The target is the ribonuclease VapC from Actinomycetota: MTVVVDTNVVLAALDPHDEEHARALAWYDLVDEDLVTTPLAVAEMDYLVARRSGRPGTQLLMTDLEAGALQVRWWATAMIETLAIARRWPELGLTDASLLALAPVVRTDRIATFDRRHFDAPRTADGDHFTLLP

The starting binder is a nanobody: EVQLLESGGGLVQPGGSLRLSCAASGRTISSLVLAWFRQAPGKERELVSEISYDDRTSYADSVKGRFTISRDNSKNTLYLQMNSLKPEDTAVYYCNAVRRFGYSRKEYWGQGTLVTVSS

Structure prediction before any mutation:
Amino acid sequence: MTVVVDTNVVLAALDPHDEEHARALAWYDLVDEDLVTTPLAVAEMDYLVARRSGRPGTQLLMTDLEAGALQVRWWATAMIETLAIARRWPELGLTDASLLALAPVVRTDRIATFDRRHFDAPRTADGDHFTLLP
Amino acid sequence: EVQLLESGGGLVQPGGSLRLSCAASGRTISSLVLAWFRQAPGKERELVSEISYDDRTSYADSVKGRFTISRDNSKNTLYLQMNSLKPEDTAVYYCNAVRRFGYSRKEYWGQGTLVTVSS
Repeated sequence: MTVVVDTNVVLAALDPHDEEHARALAWYDLVDEDLVTTPLAVAEMDYLVARRSGRPGTQLLMTDLEAGALQVRWWATAMIETLAIARRWPELGLTDASLLALAPVVRTDRIATFDRRHFDAPRTADGDHFTLLP
Repeated sequence: EVQLLESGGGLVQPGGSLRLSCAASGRTISSLVLAWFRQAPGKERELVSEISYDDRTSYADSVKGRFTISRDNSKNTLYLQMNSLKPEDTAVYYCNAVRRFGYSRKEYWGQGTLVTVSS
């Protein structure tokens, strides 16, 4: 099983001062799925982790990526699929749209995010709601 | 909890081959860093080979060209193919898995399987 992971969950897990830090770590300790994300989300993680925690934080992020704690995916048509989603749901940024584009590629309806509002309206290919975690 | 169970050890003549298996349970292995270690009598445990989630591999100099690490995520199993075995390869072989995220790091070990290379 696979979970698509949004930036804010990773930020919470990597920043001990984040309001959701304990919740993100508790969820990570229990999850038994591969965690996947997109290069757009990784770029956002890098920028925001650097702002919150500086070089030590971005070094942790890089080590986690090298170890497979987050697995990055980008397929041949990823950008055009992302743009289609972003145009259909304009309130999503390109990062969130890329996560929605990834979900069917890895055959999941599960998204880890603390921003439930952005992921409530879009639907899976089968017409169902996404399952939002934690 | 991850449980790791090694098998495939035994007695083999120099020049022979063995294939070790490590069956994992409790968690999928697809996002773990997996490794084989060995410990010969009277020696410290040493890293033999490592495989990342994306199948990048590394090997100790003493086993390069003779051993091949691999995994099968569908069977939740790590393997070590050992060819051209030498008496120096005699050791207990351990399966190892590491799961990490930020400041959190968990390491899991199997119980080991004995490989004896002797005439």

Both chains are numbered sequentially, so nanobody positions follow no antibody numbering scheme. All structures and binding effects here are predicted by computation, with no experimental measurement behind them.

The site combines hydrophobic target residues, including A13, L14, Y28 and A67, with acidic ones, including D29, D32, D34 and D64. The nanobody's CDR1 loop lies along target residues 29 to 34, and CDR2 meets 66 to 71. CDR3 reaches the helices bearing A13, Y28 and D64. Each variant is compared with the parent, the best design up to that point.

## Variant 1

What happens with T28V in CDR1 and R99E, F101V and Y103H in CDR3?

Prediction: The set is expected to hurt badly, and no reliable pose emerges. In the parent, binder R99 hydrogen-bonds to the backbone of target Y28 and V31, which glutamate's side chain cannot do. Binder F101 nestles among target V10, A13, Y28 and L70, a space valine probably underfills.

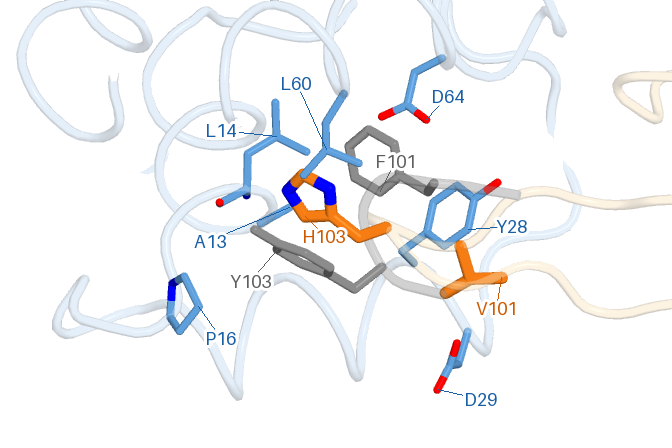
F101V and Y103H are overlaid on the parent's pose near target A13, P16, Y28 and L60, with old side chains gray, new ones orange and target residues blue. Only one of the repeated predictions is pictured each time, with dashes for its possible hydrogen bonds; the discussion ignores those that don't recur across predictions.

## Variant 2

How does the binder respond to G26S in CDR1 and F101T in CDR3?

Prediction: The pair is predicted to destabilize the complex severely, leaving its geometry uncertain. Binder G26 only grazes target D32, so the likelier cause is trading the large hydrophobic ring at 101 for a small, polar side chain.

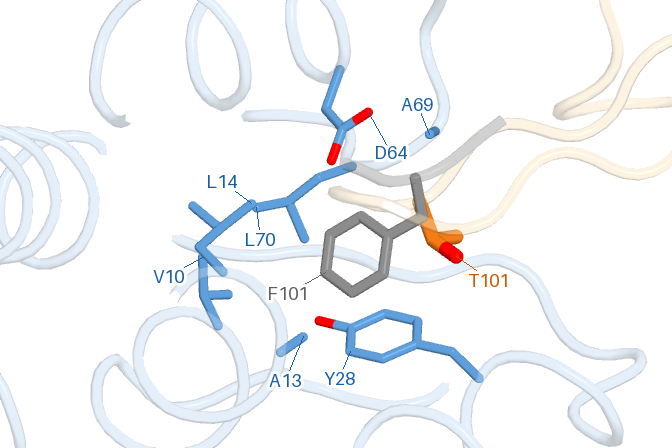
F101T is shown with target V10, A13, Y28 and L70.

## Variant 3

What about T28S, R56F, R99T and K106D, spread across all three loops?

Prediction: These are expected to hurt greatly, with no dependable pose. In the parent, binder R56 hydrogen-bonds to the backbone of target E66, R99 to that of Y28 and V31, and K106 forms a salt bridge with target D29. Removing these positive charges and adding a negative one plausibly suits the acidic surface poorly.

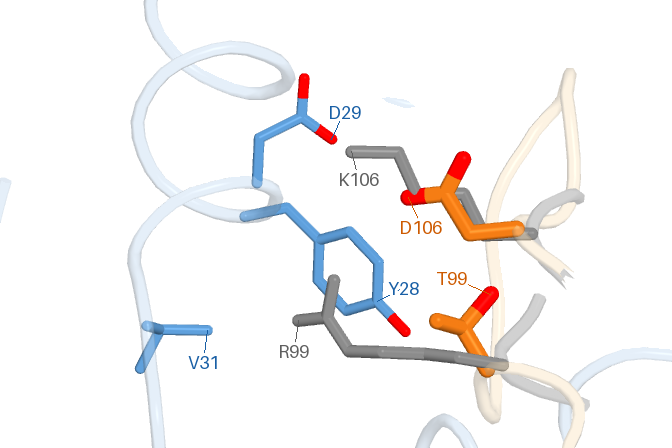
R99T and K106D are overlaid on the parent's pose beside target Y28, D29 and V31.

## Variant 4

What do R99V and R100K do to CDR3?

Prediction: Strong destabilization is predicted, and the binder cannot be placed reliably. Lysine keeps the charge with which binder R100 pairs with target D64, but valine cannot supply R99's side-chain hydrogen bonds. That loss may matter more, though neither replacement is tested alone.

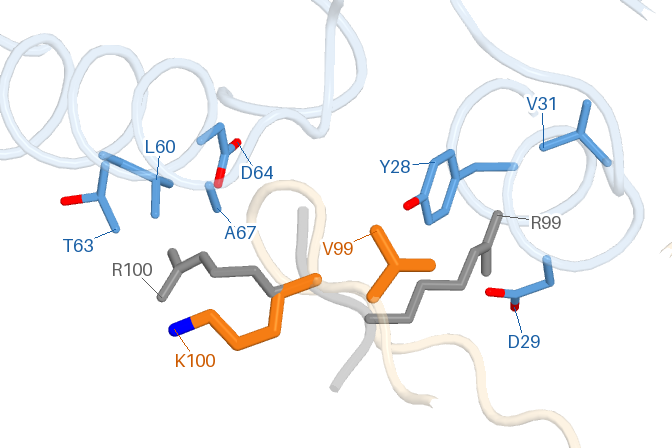
R99V and R100K appear with target Y28, V31, T63 and D64.

## Variant 5

What follows from S52M and Y53I in CDR2, with Y103I in CDR3?

Prediction: The combination is expected to help, and it becomes the parent. Binder M52 rests against target A67, where serine had no steady contact. I53 gives up tyrosine's contact with target Q71 but forms a backbone-to-backbone hydrogen bond with A67. I103 leaves target P16 and L60 for L14 and H21, and its backbone bonds to that of A13.

These aliphatic side chains may let the loops sit closer, outweighing the hydrogen bonds CDR1 loses to target D32 and D34.

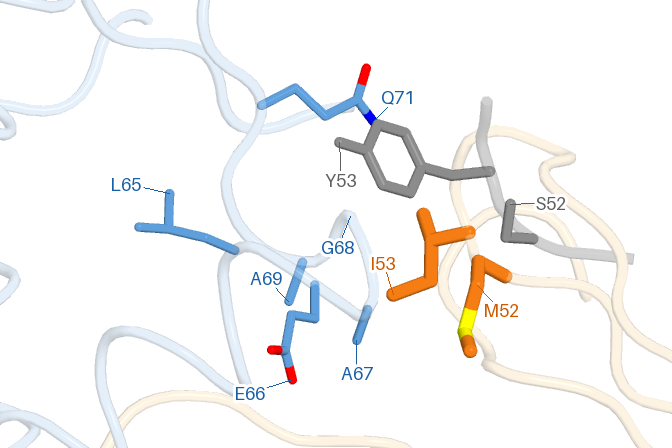
S52M and Y53I are shown with target A67, G68, A69 and Q71.

## Variant 6

Where do R27Y, I53V, R100T and I103T, spanning the three loops, leave the binder?

Prediction: They are expected to hurt considerably. Binder V53 and T103 keep their backbone bonds, and T103 adds a hydrogen bond to target H21. However, Y27 loses arginine's bonds to the backbone of target D29 and V31, and T100 loses the salt bridge with target D64. The missing arginines are the likelier explanation.

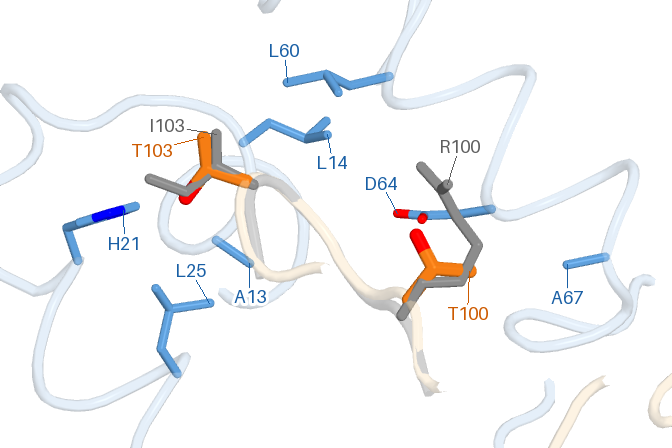
I103T and R100T appear with target A13, L14, H21 and D64.

## Variant 7

What if S31N in CDR1 accompanies a return to tyrosine through I53Y and I103Y?

Prediction: The complex is predicted to be destabilized. Binder N31 only brushes the target. The tyrosines make their own packing contacts, but the backbone bonds to target A67 and A13 disappear, perhaps because bulky rings hold the loops away.

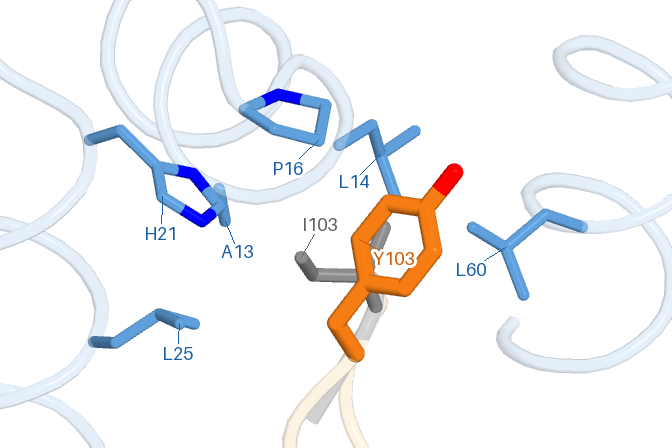
I103Y is shown among target L14, P16, H21 and L60.

## Variant 8

How do R56E in CDR2 and F101S in CDR3 fare?

Prediction: They are expected to hurt severely, and the pose shifts. Binder E56 loses arginine's bond to the backbone of target E66. S101 hydrogen-bonds to target D64, apparently a poor exchange for phenylalanine's packing against V10, A13, Y28 and L35.

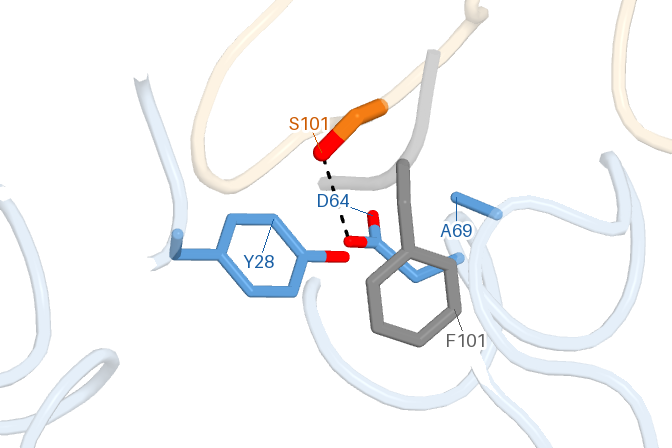
F101S is shown near target Y28, D64 and A69, with the parent overlaid on the variant's pose.

## Variant 9

What is the effect of R27H, M52H, R100S and F101V, across all three loops?

Prediction: A large destabilization is predicted, with no trustworthy pose. The side chains removed had hydrogen-bonded to target D29 and V31, leaned on A67, paired with D64 and packed beside Y28. With so much changed, no single replacement can take the blame.

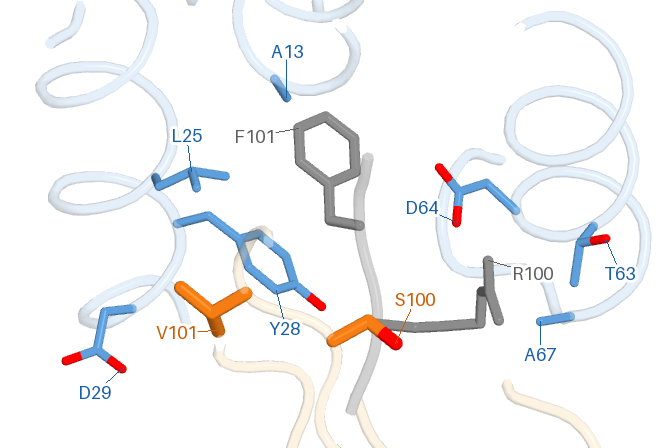
F101V and R100S are overlaid on the parent's pose near target A13, Y28, T63 and D64.

## Variant 10

What comes of S31G in CDR1 and M52N in CDR2, alongside I53Y and I103Y?

Prediction: This set is expected to hurt. Binder G31 makes only glancing contact, while N52 trades packing on target A67 for a hydrogen bond to the E66 backbone. The tyrosines again lack the backbone bonds to target A67 and A13, which may be the greater cost.

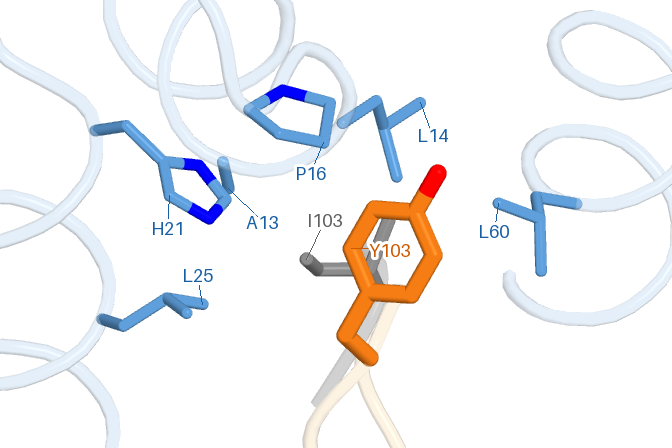
I103Y appears with target A13, P16, H21 and L60.

## Variant 11

What do S31M, I53M and G102N, one in each loop, bring?

Prediction: They are predicted to destabilize the complex greatly, and no clear pose forms. In the parent, the backbones of binder I53 and G102 bond to target A67 and D64, respectively. The new side chains may disturb those close approaches, but without a pose this remains conjecture.

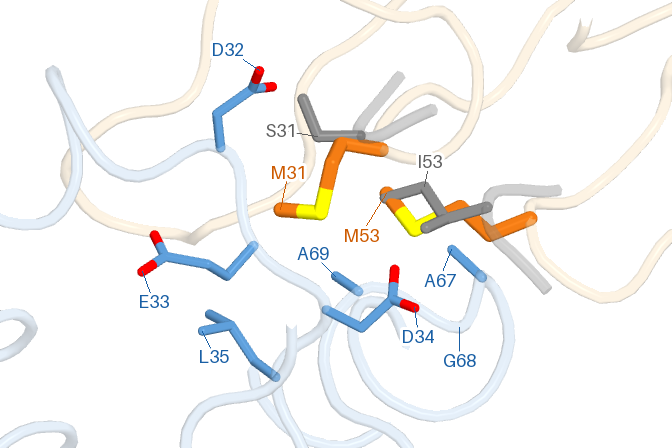
I53M and S31M are shown with target D32, D34, A67 and G68.

## Variant 12

What about T28S and S31Q in CDR1, D54E in CDR2 and G102A in CDR3?

Prediction: Together they are expected to help, and all carry forward. Binder S28, like threonine, only skims target D32. The longer Q31 reaches target D32 and E33 and hydrogen-bonds to D34, while E54 extends to a salt bridge with target R73.

Binder A102 keeps its backbone bond to target D64 and sets a methyl group against A13 and L14. Neighboring I103 gains target L25 but loses its bond to A13. Added reach and snugger packing probably share the credit.

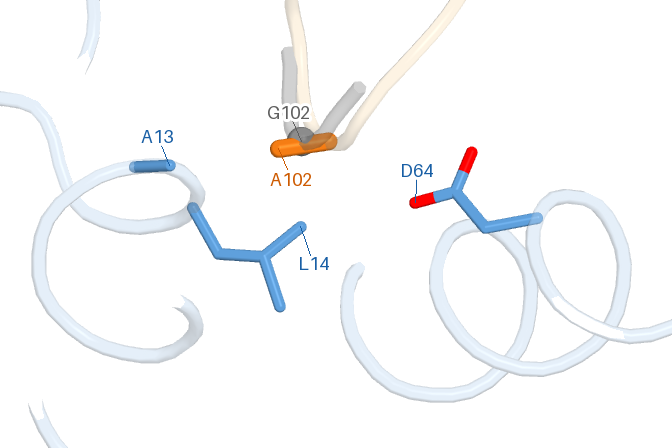
G102A is shown beside target A13, L14 and D64.

## Variant 13

How does this parent take M52R and I53Y in CDR2, with I103Y in CDR3?

Prediction: Destabilization is predicted. Binder R52 makes only fleeting contact where methionine rested on target A67. Y53 swaps the backbone bond to A67 for a bond to target V72, and Y103 gains target P16 and L60 but loses L25. The tyrosine pair again accompanies a setback, suggesting a poorer fit than the isoleucines.

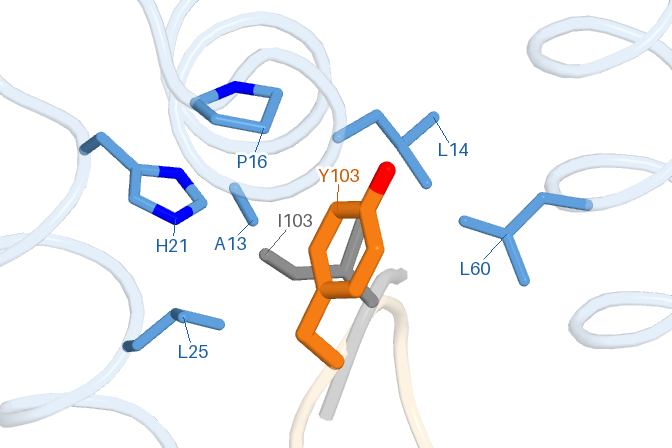
I103Y appears among target L14, P16, L25 and L60.

## Variant 14

What do D55G and S58N in CDR2 change?

Prediction: The pair is predicted to stabilize the complex and is retained in the new parent. Neither position touches the target steadily, before or after. Elsewhere, binder S30 gains a hydrogen bond to target D32, and E54 loses its salt bridge with target R73. The contacts do not explain the result, though shedding a negative charge near an acidic target could contribute.

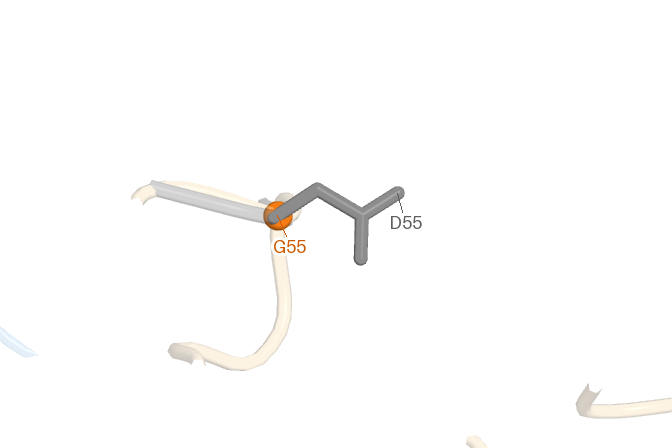
D55G is shown with no target residue close enough to draw.

## Variant 15

What happens when S28L and E54L place leucines in CDR1 and CDR2?

Prediction: They are expected to hurt. Binder L54 packs against target G68 and Q71, which glutamate only brushed, but L28 finds no steady partner. Binder S30 and Q31 lose their hydrogen bonds to target D32 and D34, so a disturbed CDR1 may outweigh the new packing.

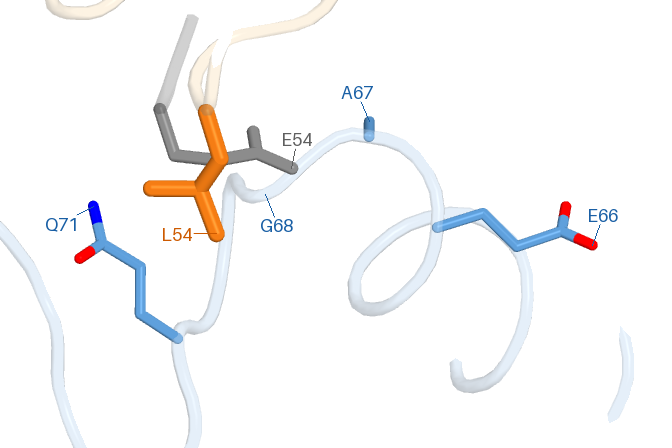
E54L is shown with target E66, A67, G68 and Q71.

## Variant 16

How does CDR3 respond to R100E and A102Y?

Prediction: The complex is predicted to be strongly destabilized. Binder E100 puts a negative charge beside target D64, likely turning attraction into repulsion. Y102 spreads onto target V10, Y28 and L61, but may crowd its neighbors: binder R99 loses packing on target Y28, and F101 on A13.

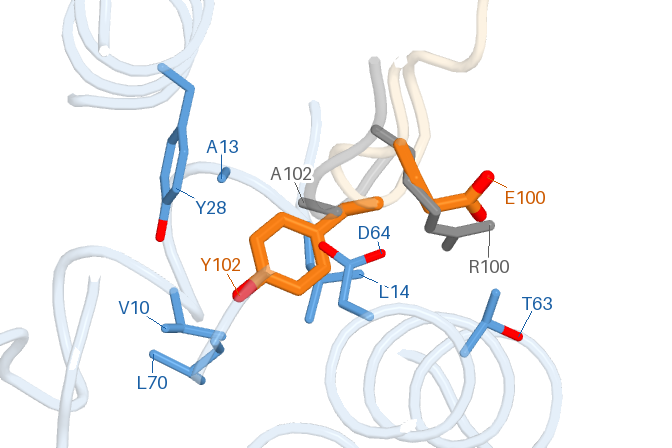
A102Y and R100E appear with target V10, A13, Y28 and D64.

## Variant 17

What results from R27Y in CDR1, I53F and E54D in CDR2, and I103G in CDR3?

Prediction: These are expected to hurt greatly, with a shift in pose. Binder Y27 and F53 lie against the target but lose the hydrogen bonds to the backbones of D29 and A67. D54 has no steady contact, and G103 has no side chain to meet target L14, H21 and L25. Losses in every loop probably add up.

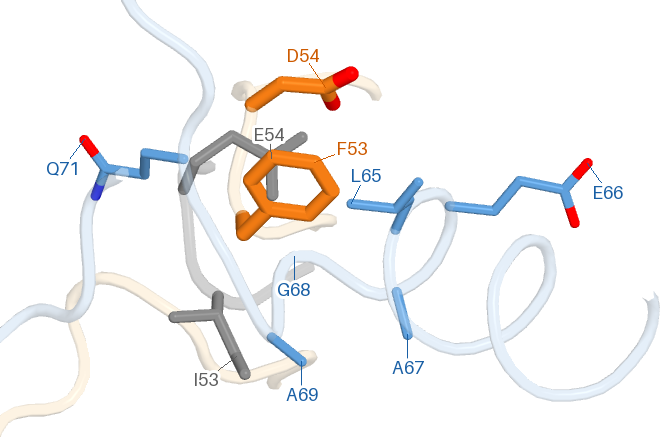
I53F and E54D are shown with target A67, G68, A69 and Q71.

## The resulting design

Variant 14 is the best overall, with a confidently modelled interface and far better predicted binding than the start. It carries T28S, S31Q, S52M, Y53I, D54E, D55G, S58N, G102A and Y103I.

Its sequence is: EVQLLESGGGLVQPGGSLRLSCAASGRSISQLVLAWFRQAPGKERELVSEIMIEGRTNYADSVKGRFTISRDNSKNTLYLQMNSLKPEDTAVYYCNAVRRFAISRKEYWGQGTLVTVSS

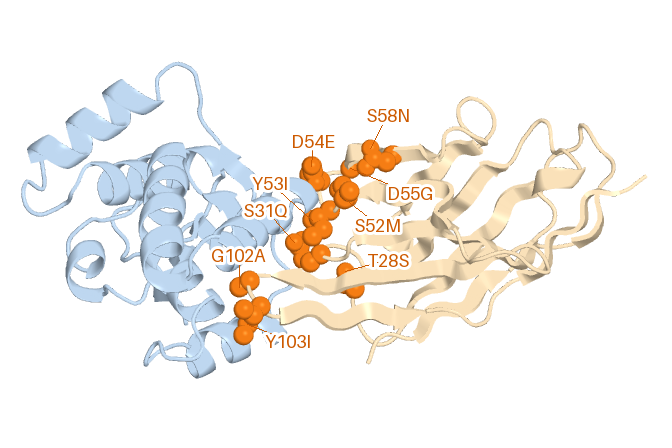
The final complex shows the target in pale blue and the binder in pale orange, with side chains that differ from the start as orange spheres.

## What does this target want?

Every variant combines replacements, so preferences at single positions are inferences. The predictions favor a hydrophobic CDR3 core: aromatic F101 against target A13, Y28 and L35, small A102 against A13 and L14, and aliphatic I103 against L14, H21 and L25.

Around that core they favor positive side chains. Binder R100 and K106 pair with target D64 and D29, while R27, R56 and R99 donate hydrogen bonds to the target's backbone. In CDR2, nonpolar M52 and I53 suit the surface around target A67. In CDR1, polar S30 and Q31 suit target D32 and D34.

The predictions argue against shrinking F101, removing the arginines, putting acids in place of the positive residues, or returning both 53 and 103 to tyrosine. They also discourage bulk at 102, where a methyl group appears to be enough.